Q: Which surface of the target, a GTP pyrophosphokinase from Rhizobiaceae, does this 94-residue minibinder cover?

The target sequence is: MTDLESAISLAVKLHAGQTDKSGKPYILHPLRVMLSLDGEQDMVVGVLHDVVEDCTTGHGDILALFGEDVWSAVMALTRNPVETYEDFILRAKANGIARRVKIADIKDNMRPGAEHLLPRYEKALAVLLSA

The starting binder sequence is: MEEQFDKLAEYLKDSSNEKAKRRARLFKESFLWYKNKYEYILEQLDKLLEEGKGVSKEEVKKLKKEVEKASEEQLKREVNTAFELVFEILEEAQ

Predicted complex (target, then binder):
């Protein structure tokens, strides 16, 4: 299997049984984020971006399975509760892969029912898109 | 559990396997990320026990114990994963 096929398989397995706020399979969000990205490495990170935050896998497992570049990007995409949201966004911006994935992630989150979060999302996008 | 990474680094000190050494350092970073997360959560729960209004102290104490257990399990997993994978790298080099 390719790294992308392995990442998709792992994400499906780890997110199995999780639902979003609308009651749909949660895996659909990582898949949409992945499909909006170009290049295999960005897509691998896109489909895996929530597995550490939302599942039982650890950052060490990502390092072992997918190597340092994927691990570094997933680490940058995993918010630590010690951080403010703004500091988390700056940390994600500092990693090229994580930056592109976080932009895609925020755009997917801008769906019906997320209106109360739009100011935060728009501010984060402005930061991620700036030089 | 954090000292286990010092033991791992000492074990690898004279090894020529730079991949194993680098991965051991990155696994320690992963461990510290979780340690920092759980320490912060536990600090917030302690603040609720001291200063919280409108909260059941019994419920917060119960949650604190659950978080402590989850922290111990996660940190142990990070250590075990690190040792397993570093020693796999060393075996592959032989």
């Amino acid at each position: 299997m390719t790294d992308l096929e392995s990442a998709i398989s792992l994400a499906v397995k780890l997110h199995a049984g999780q639902t979003d706020k609308s009651g749909k399979p949660y895996i659909l969000h990582p898949l949409r984020v992945m499909l909006s990205l170009d290049g295999e490495q960005d897509m691998v990170v896109g489909v895996l971006h929530d597995v550490v935050e939302d599942c039982t896998t650890g950052h060490g497992d990502i390092l072992a399975l997918f190597g340092e570049d994927v691990w570094s990007a997933v680490m940058a995409l995993t918010r630590n509760p010690v951080e403010t949201y703004e500091d988390f966004i700056l940390r994600a911006k500092a990693n090229g892969i994580a930056r592109r994935v976080k932009i895609a992630d925020i755009k997917d989150n801008m769906r019906p029912g997320a209106e109360h979060l739009l100011p935060r999302y728009e501010k984060a996008l402005a930061v991620l898109l700036s030089a | 559990m954090e000292e286990q990474f010092d033991k791992l680094a000492e074990y690898l000190k004279d090894s020529s396997n730079e991949k194993a050494k680098r991965r051991a350092r990155l696994f320690k970073e992963s461990f510290l990320w979780y340690k920092n997360k759980y320490e912060y959560i536990l600090e917030q729960l302690d603040k609720l026990l001291e200063e919280g209004k409108g909260v059941s102290k019994e419920e917060v104490k119960k949650l604190k114990k659950e978080v402590e257990k989850a922290s111990e399990e996660q940190l142990k997993r990070e250590v075990n994963t690190a040792f397993e994978l570093v020693f796999e790298i060393l075996e592959e080099a032989q």

A: It covers a patch of helices and adjoining loops. The binder's second helix lies across the target's Gly60, Leu63, Glu68, Trp71 and Met75 and reaches a loop carrying Asn80, Pro81 and Val82. Its third helix meets the target's Gly60, Asp61 and Ala64. All structures and binding effects here are computed estimates that only experiments could confirm.

Q: The first trial puts Phe27→Ser into the binder's second helix. What happens?

A: Predicted binding is greatly improved, and this variant becomes the current lead. Phe27 rests against the target's Gly60 and Leu63, whereas serine only grazes Leu63. The binder's Ser30 gains contact with target His59, although its Arg23 loses a salt bridge to target Glu68. Removing the bulky ring may let the helix settle more comfortably.

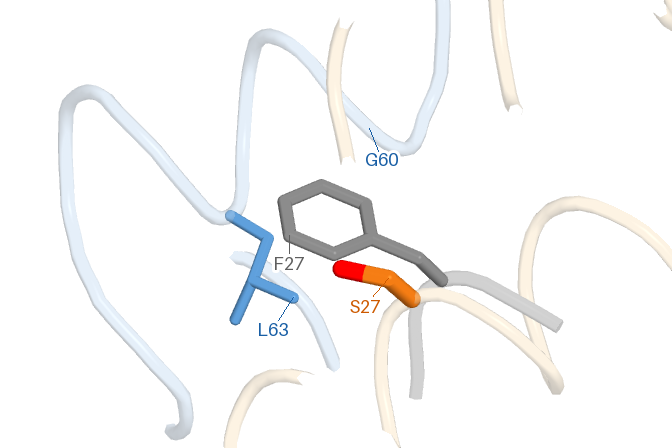
Phe27→Ser near target Gly60 and Leu63, with the old side chain in gray, the new one in orange and target residues in blue. These views use one predicted model apiece and draw its polar contacts as dashes; the description keeps to bonds found in a majority of the models.

Q: With Ser27 in place, what does Arg22→Ala do?

A: Predicted affinity decreases sharply, so Arg22 stays. This second-helix arginine forms a salt bridge with the target's Glu68, while alanine makes no lasting contact. Losing the charge pair is the likely cost.

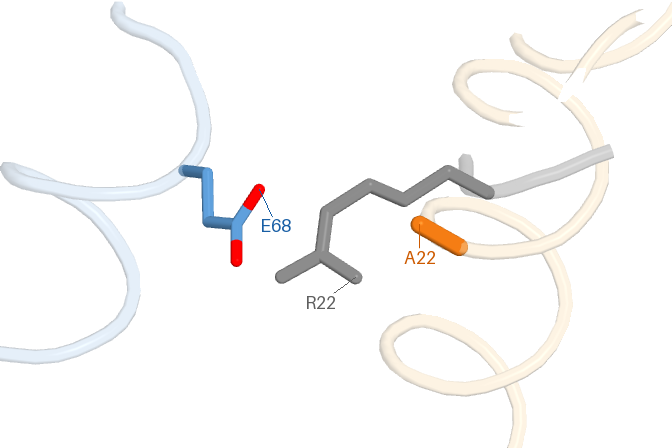
Arg22→Ala beside target Glu68.

Q: What about Tyr38→Phe, further along that helix?

A: Predicted binding is much reduced, and the mutation is dropped. Tyr38 has no stable contact with the target, yet without its hydroxyl the binder cannot be placed reliably. The contacts do not explain this.

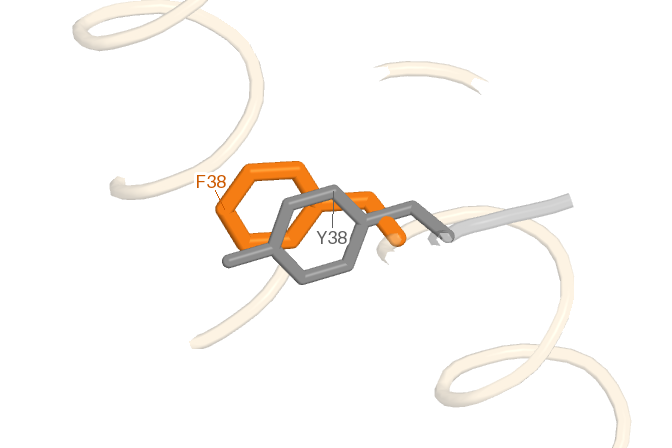
Tyr38→Phe, with no target residue near enough to be drawn.

Q: How does Arg23→Tyr fare?

A: Predicted affinity increases, and Tyr23 joins Ser27 in the current lead. At this point the arginine, on the second helix, touches only the target's Leu63. Tyrosine keeps that contact, extends over Gly67 and Glu68, and hydrogen bonds to the Glu68 backbone. A flat ring with a polar tip seems to suit this spot, where glycine leaves the main chain accessible.

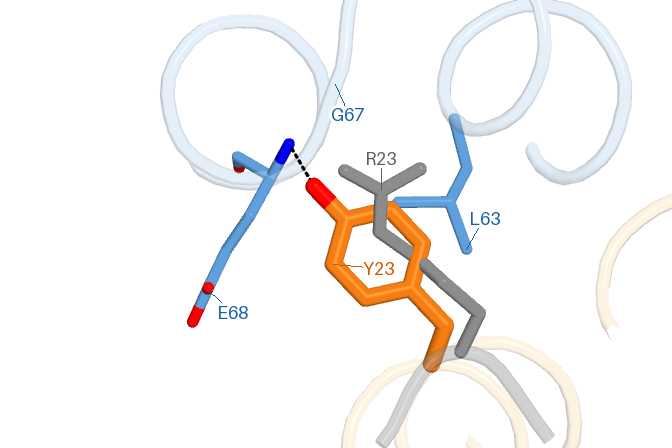
Arg23→Tyr with target Leu63, Gly67 and Glu68.

Q: And Tyr40→Val?

A: There is a large decrease in predicted affinity, so Tyr40 is kept. From the second helix, its ring spans the target's Pro81 and Val82, while valine reaches only Val82. The binder's Trp33 also loses its packing and backbone hydrogen bond with target Asn80. The larger side chain may help hold this whole loop against the binder.

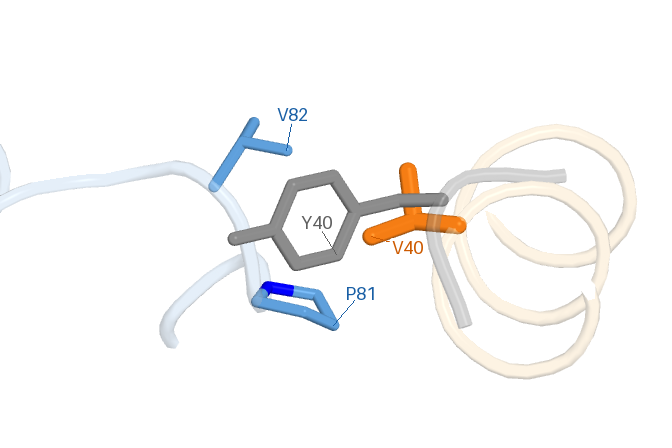
Tyr40→Val next to target Pro81 and Val82.

Q: What comes of changing both tyrosines, with Tyr23→Met + Tyr40→Met?

A: Predicted binding is strongly reduced, and neither mutation is retained. In the current lead, Tyr23 covers the target's Leu63, Gly67 and Glu68, and Tyr40 covers Pro81 and Val82. The variant has no dependable modelled arrangement, so its contacts are unknown. Flexible methionines may be poor substitutes for rigid rings, but the two effects cannot be separated.

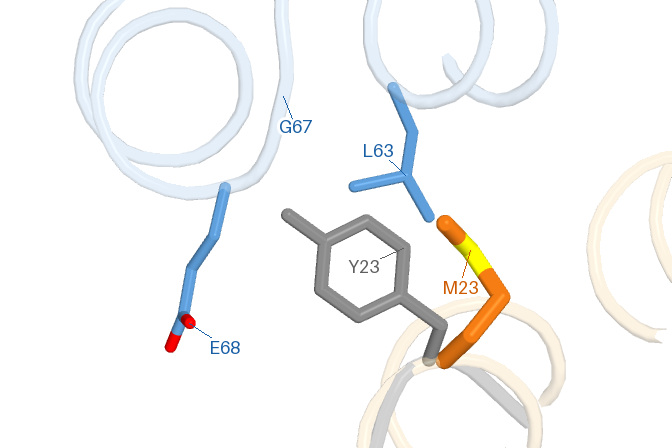
Tyr23→Met, with the variant laid onto the earlier design's pose, near target Leu63, Gly67 and Glu68.

Q: On the third helix, what is the result of Thr81→Val + Leu85→Asn?

A: Predicted binding is improved, and both mutations enter the current lead. Thr81 touches the target's Gly60, and valine, with a methyl in place of the hydroxyl, touches Asp61 as well. Leu85 lies against the target's Leu63 and Ala64, while the more polar asparagine keeps only Ala64. Closer packing at binder position 81 is one possible reason, but neither mutation can take the credit alone.

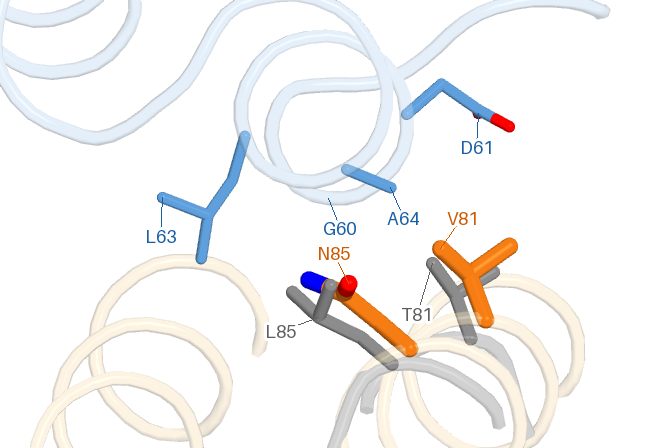
Thr81→Val + Leu85→Asn with target Gly60, Asp61, Leu63 and Ala64.

Q: Back on the second helix, what does Glu29→Ile give?

A: Predicted affinity decreases markedly, so the current lead stands. Both side chains lean on the target's Trp71, but in the variant the binder's Tyr23 loses its contacts with target Gly67 and Glu68, including the hydrogen bond. That suggests a shift in how the helix sits.

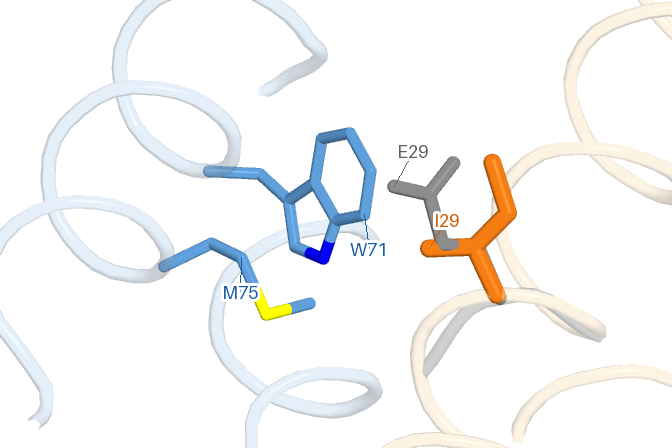
Glu29→Ile near target Trp71 and Met75.

Q: How about Glu29→Gln + Gln74→Leu?

A: This pair leaves predicted binding greatly reduced and is set aside. Gln29 still meets the target's Trp71. On the third helix, Gln74 skims the target's Cys55 and Gly58, and leucine just brushes Thr56. The binder's Tyr23 gains target Ala64 but again lets go of Gly67 and Glu68. Either mutation could be responsible.

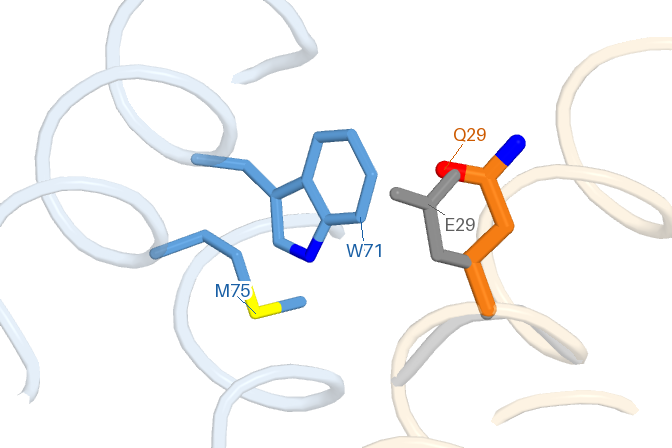
Glu29→Gln beside target Trp71 and Met75.

Q: What happens with Tyr23→Arg + Arg77→His?

A: Predicted binding is essentially unchanged, and the current lead stays. Arg23 keeps only the contact with target Leu63. On the third helix, Arg77 lies against the target's Thr56, hydrogen bonds to its backbone and forms a salt bridge with Asp61. Histidine instead touches Asp61 and hydrogen bonds to it. Given the earlier gain from Tyr23, the contacts do not explain why reversing it costs so little here.

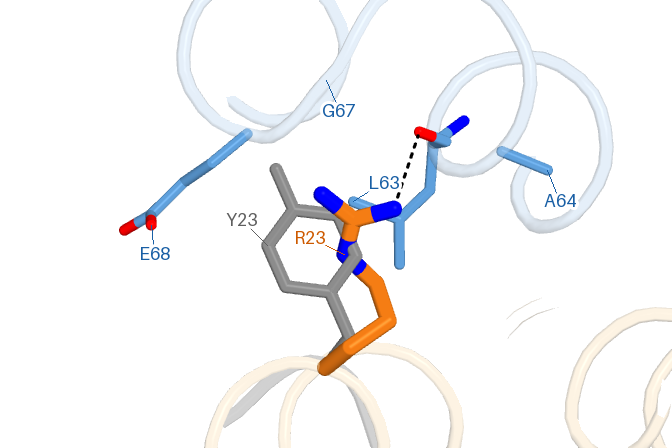
Tyr23→Arg with target Leu63, Ala64, Gly67 and Glu68.

Q: What is the effect of Leu26→Ser?

A: Predicted affinity decreases steeply, so leucine remains. Leu26, on the second helix, nestles among the target's Leu63, Glu68 and Trp71. Serine still touches Leu63 and Trp71 and hydrogen bonds to Glu68, but the binder's Tyr23 comes away from target Gly67 and Glu68. The new bond apparently cannot replace leucine's nonpolar bulk.

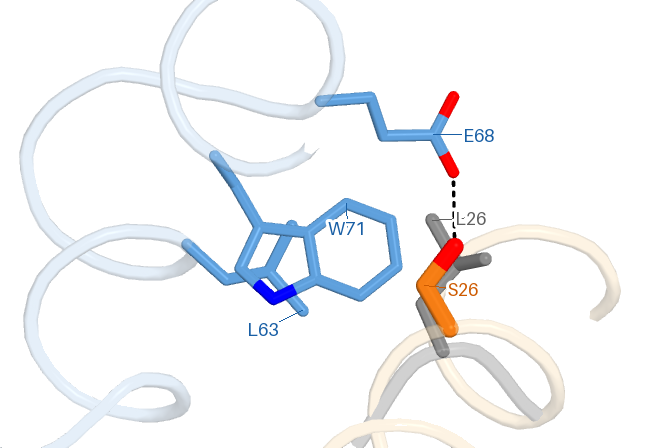
Leu26→Ser among target Leu63, Glu68 and Trp71.

Q: And Arg77→His by itself?

A: Predicted affinity is about the same, and the current lead keeps arginine. Histidine gives up target Thr56 and the salt bridge, but its packing and hydrogen bond with target Asp61 seem to compensate. Since the result is similar with either tyrosine or arginine at binder position 23, tyrosine's advantage may depend on the rest of the design.

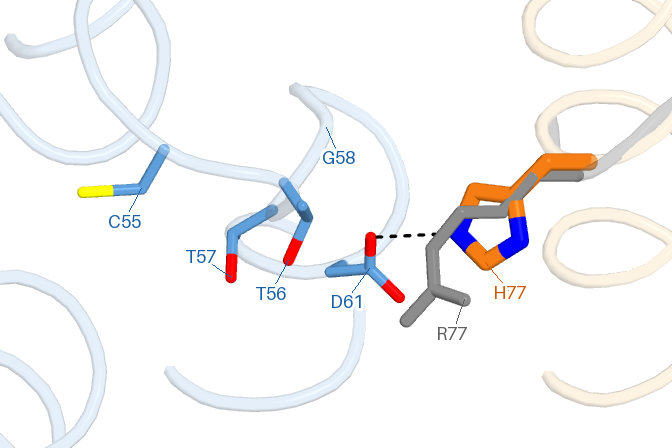
Arg77→His near target Cys55, Thr56, Thr57, Gly58 and Asp61.

Q: How does Ser30→Leu turn out?

A: Predicted binding is severely reduced, and Ser30 is retained. This second-helix serine sits against the target's His59 and hydrogen bonds to Trp71. With leucine, the binder's placement becomes uncertain. The larger side chain cannot make that bond and may crowd a tight space.

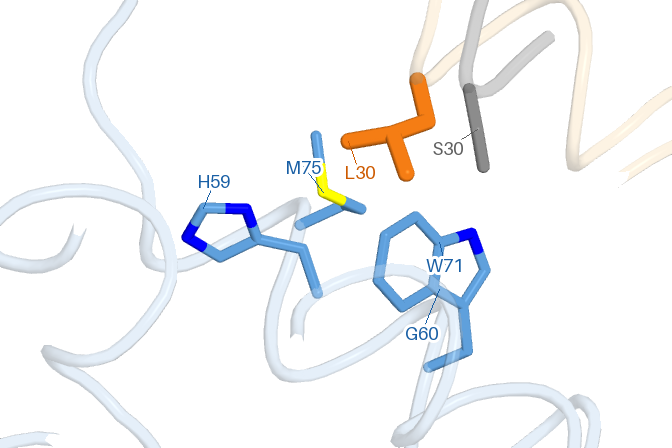
Ser30→Leu with target His59, Gly60, Trp71 and Met75.

Q: What does Arg77→Ala do?

A: It brings a large decrease in predicted affinity and is not kept. Alanine loses arginine's hold on the target's Thr56 and Asp61, and the binder's Tyr23 trades target Gly67 and Glu68 for Ala64. Because histidine is tolerated, this position probably needs a polar side chain that can reach Asp61, with or without a salt bridge.

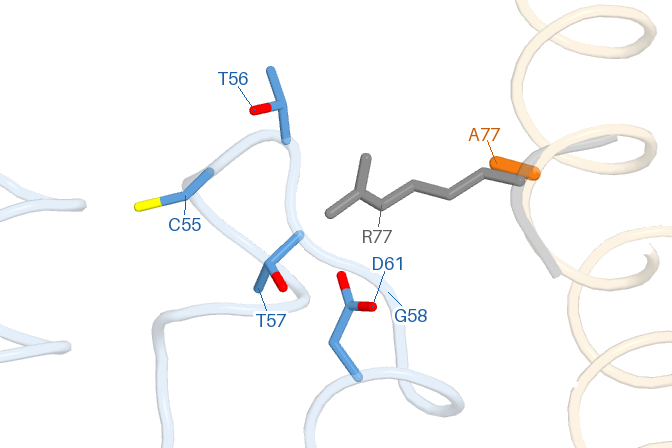
Arg77→Ala near target Cys55, Thr56, Thr57, Gly58 and Asp61.

Q: What about Tyr34→Glu + Ile41→Leu, both on the second helix?

A: Predicted binding is much reduced, so both are dropped. Tyr34 covers the target's Gly58 and His59 and hydrogen bonds to the His59 backbone, whereas glutamate only skims Val52 and His59. Leu41 touches target Pro81, as isoleucine does. Elsewhere, binder Trp33 gains target Arg79, binder Glu78 bonds to the His59 backbone, and binder Tyr23 exchanges target Gly67 and Glu68 for Ala64. Losing the ring is a plausible cause, though this trial does not isolate it.

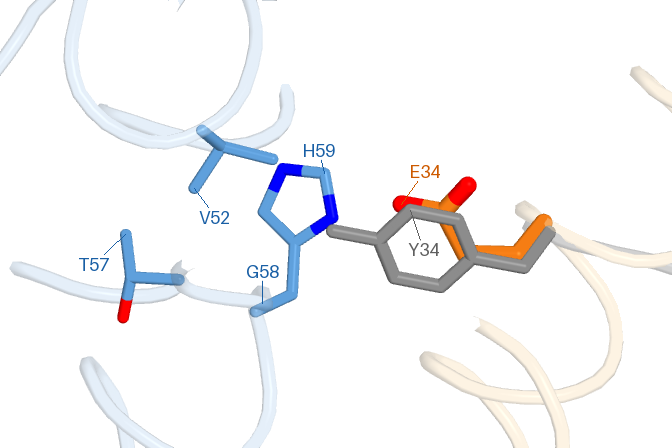
Tyr34→Glu with target Val52, Thr57, Gly58 and His59.

Q: How does Val81→Asn compare with the current lead?

A: Predicted affinity decreases substantially, and valine stays. Asparagine hydrogen bonds to the target's Asp61 but gives up valine's packing against Gly60 and Asp61. The binder's Tyr23 also loses target Gly67 and Glu68. Threonine and valine both rest on Gly60, so a compact branched shape may matter more here than a hydrogen bond.

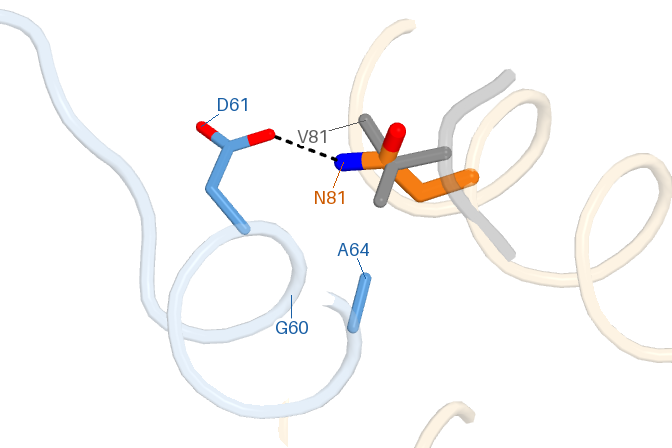
Val81→Asn beside target Gly60, Asp61 and Ala64.

Q: What follows from Ile41→Glu?

A: Predicted binding is roughly unchanged, and the current lead keeps Ile41. Isoleucine rests on the target's Pro81, while glutamate hardly reaches it, so this contact appears to contribute little.

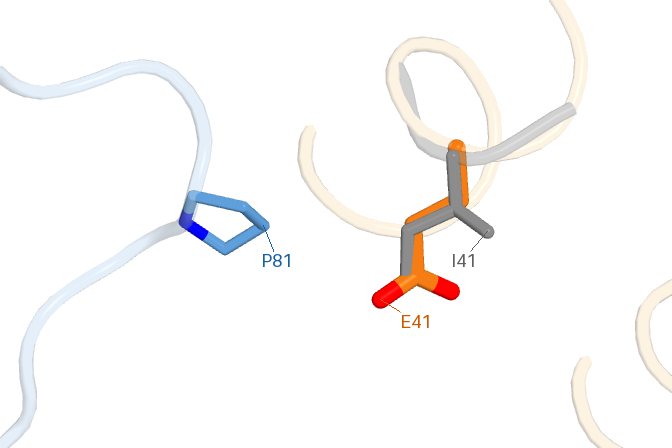
Ile41→Glu next to target Pro81.

Q: And Glu29→Tyr?

A: Predicted binding is reduced, so Glu29 remains. Tyrosine preserves the contact with the target's Trp71, but the binder's Tyr23 parts from target Gly67 and Glu68, as in every variant that replaces Glu29. The local contacts do not reveal why glutamate is preferred.

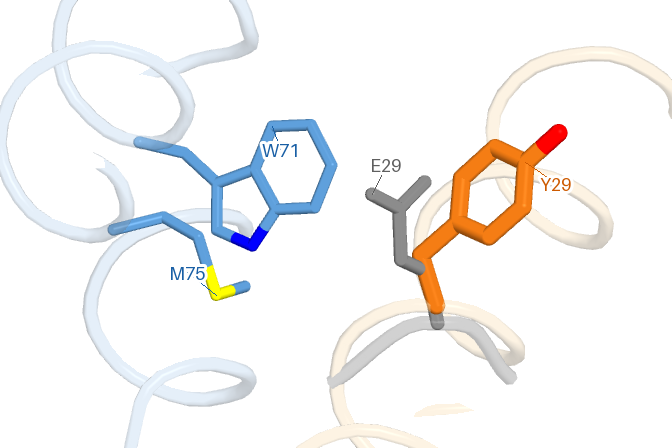
Glu29→Tyr near target Trp71 and Met75.

Q: Which design ranks highest overall?

A: It is the current lead, carrying Arg23→Tyr + Phe27→Ser + Thr81→Val + Leu85→Asn. Its predicted binding is greatly improved over the start, and its interface is modelled with confidence.

Its sequence is: MEEQFDKLAEYLKDSSNEKAKRYARLSKESFLWYKNKYEYILEQLDKLLEEGKGVSKEEVKKLKKEVEKASEEQLKREVNVAFENVFEILEEAQ

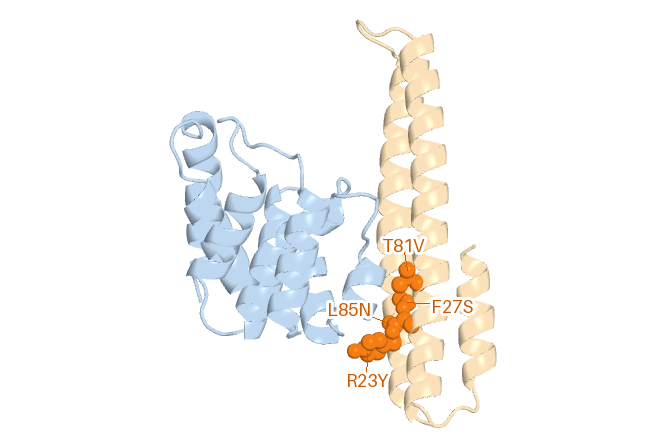
The whole final complex, with the target in pale blue, the binder in pale orange and the side chains that differ from the start as orange spheres.

Q: What does this target want from a binder?

A: Along the binder's second helix, the predictions favor small residues at positions 27 and 30, near the target's Leu63 and His59, flanked by larger side chains. Leu26 supplies nonpolar bulk against target Leu63 and Trp71, and Tyr40 lays a ring over target Pro81 and Val82. The binder's Trp33 and Tyr34 also contact the target around His59, though neither is tested alone. Glutamate is preferred at binder position 29. Tyr23 is favored beside target Gly67 and Glu68, and many poorer variants lose those contacts, although arginine does about as well when His77 is present.

The predictions also favor partners for the target's acidic residues: binder Arg22 for Glu68, and arginine or histidine at binder position 77 for Asp61. On the third helix, Val81 and Asn85 are favored as a pair, while position 41 on the second tolerates glutamate.

In the binder, they argue against bulk at positions 27 and 30, alanine at 22 or 77, shrinking Leu26 or Tyr40, asparagine at 81 and, for reasons the contacts leave open, removing the hydroxyl of Tyr38.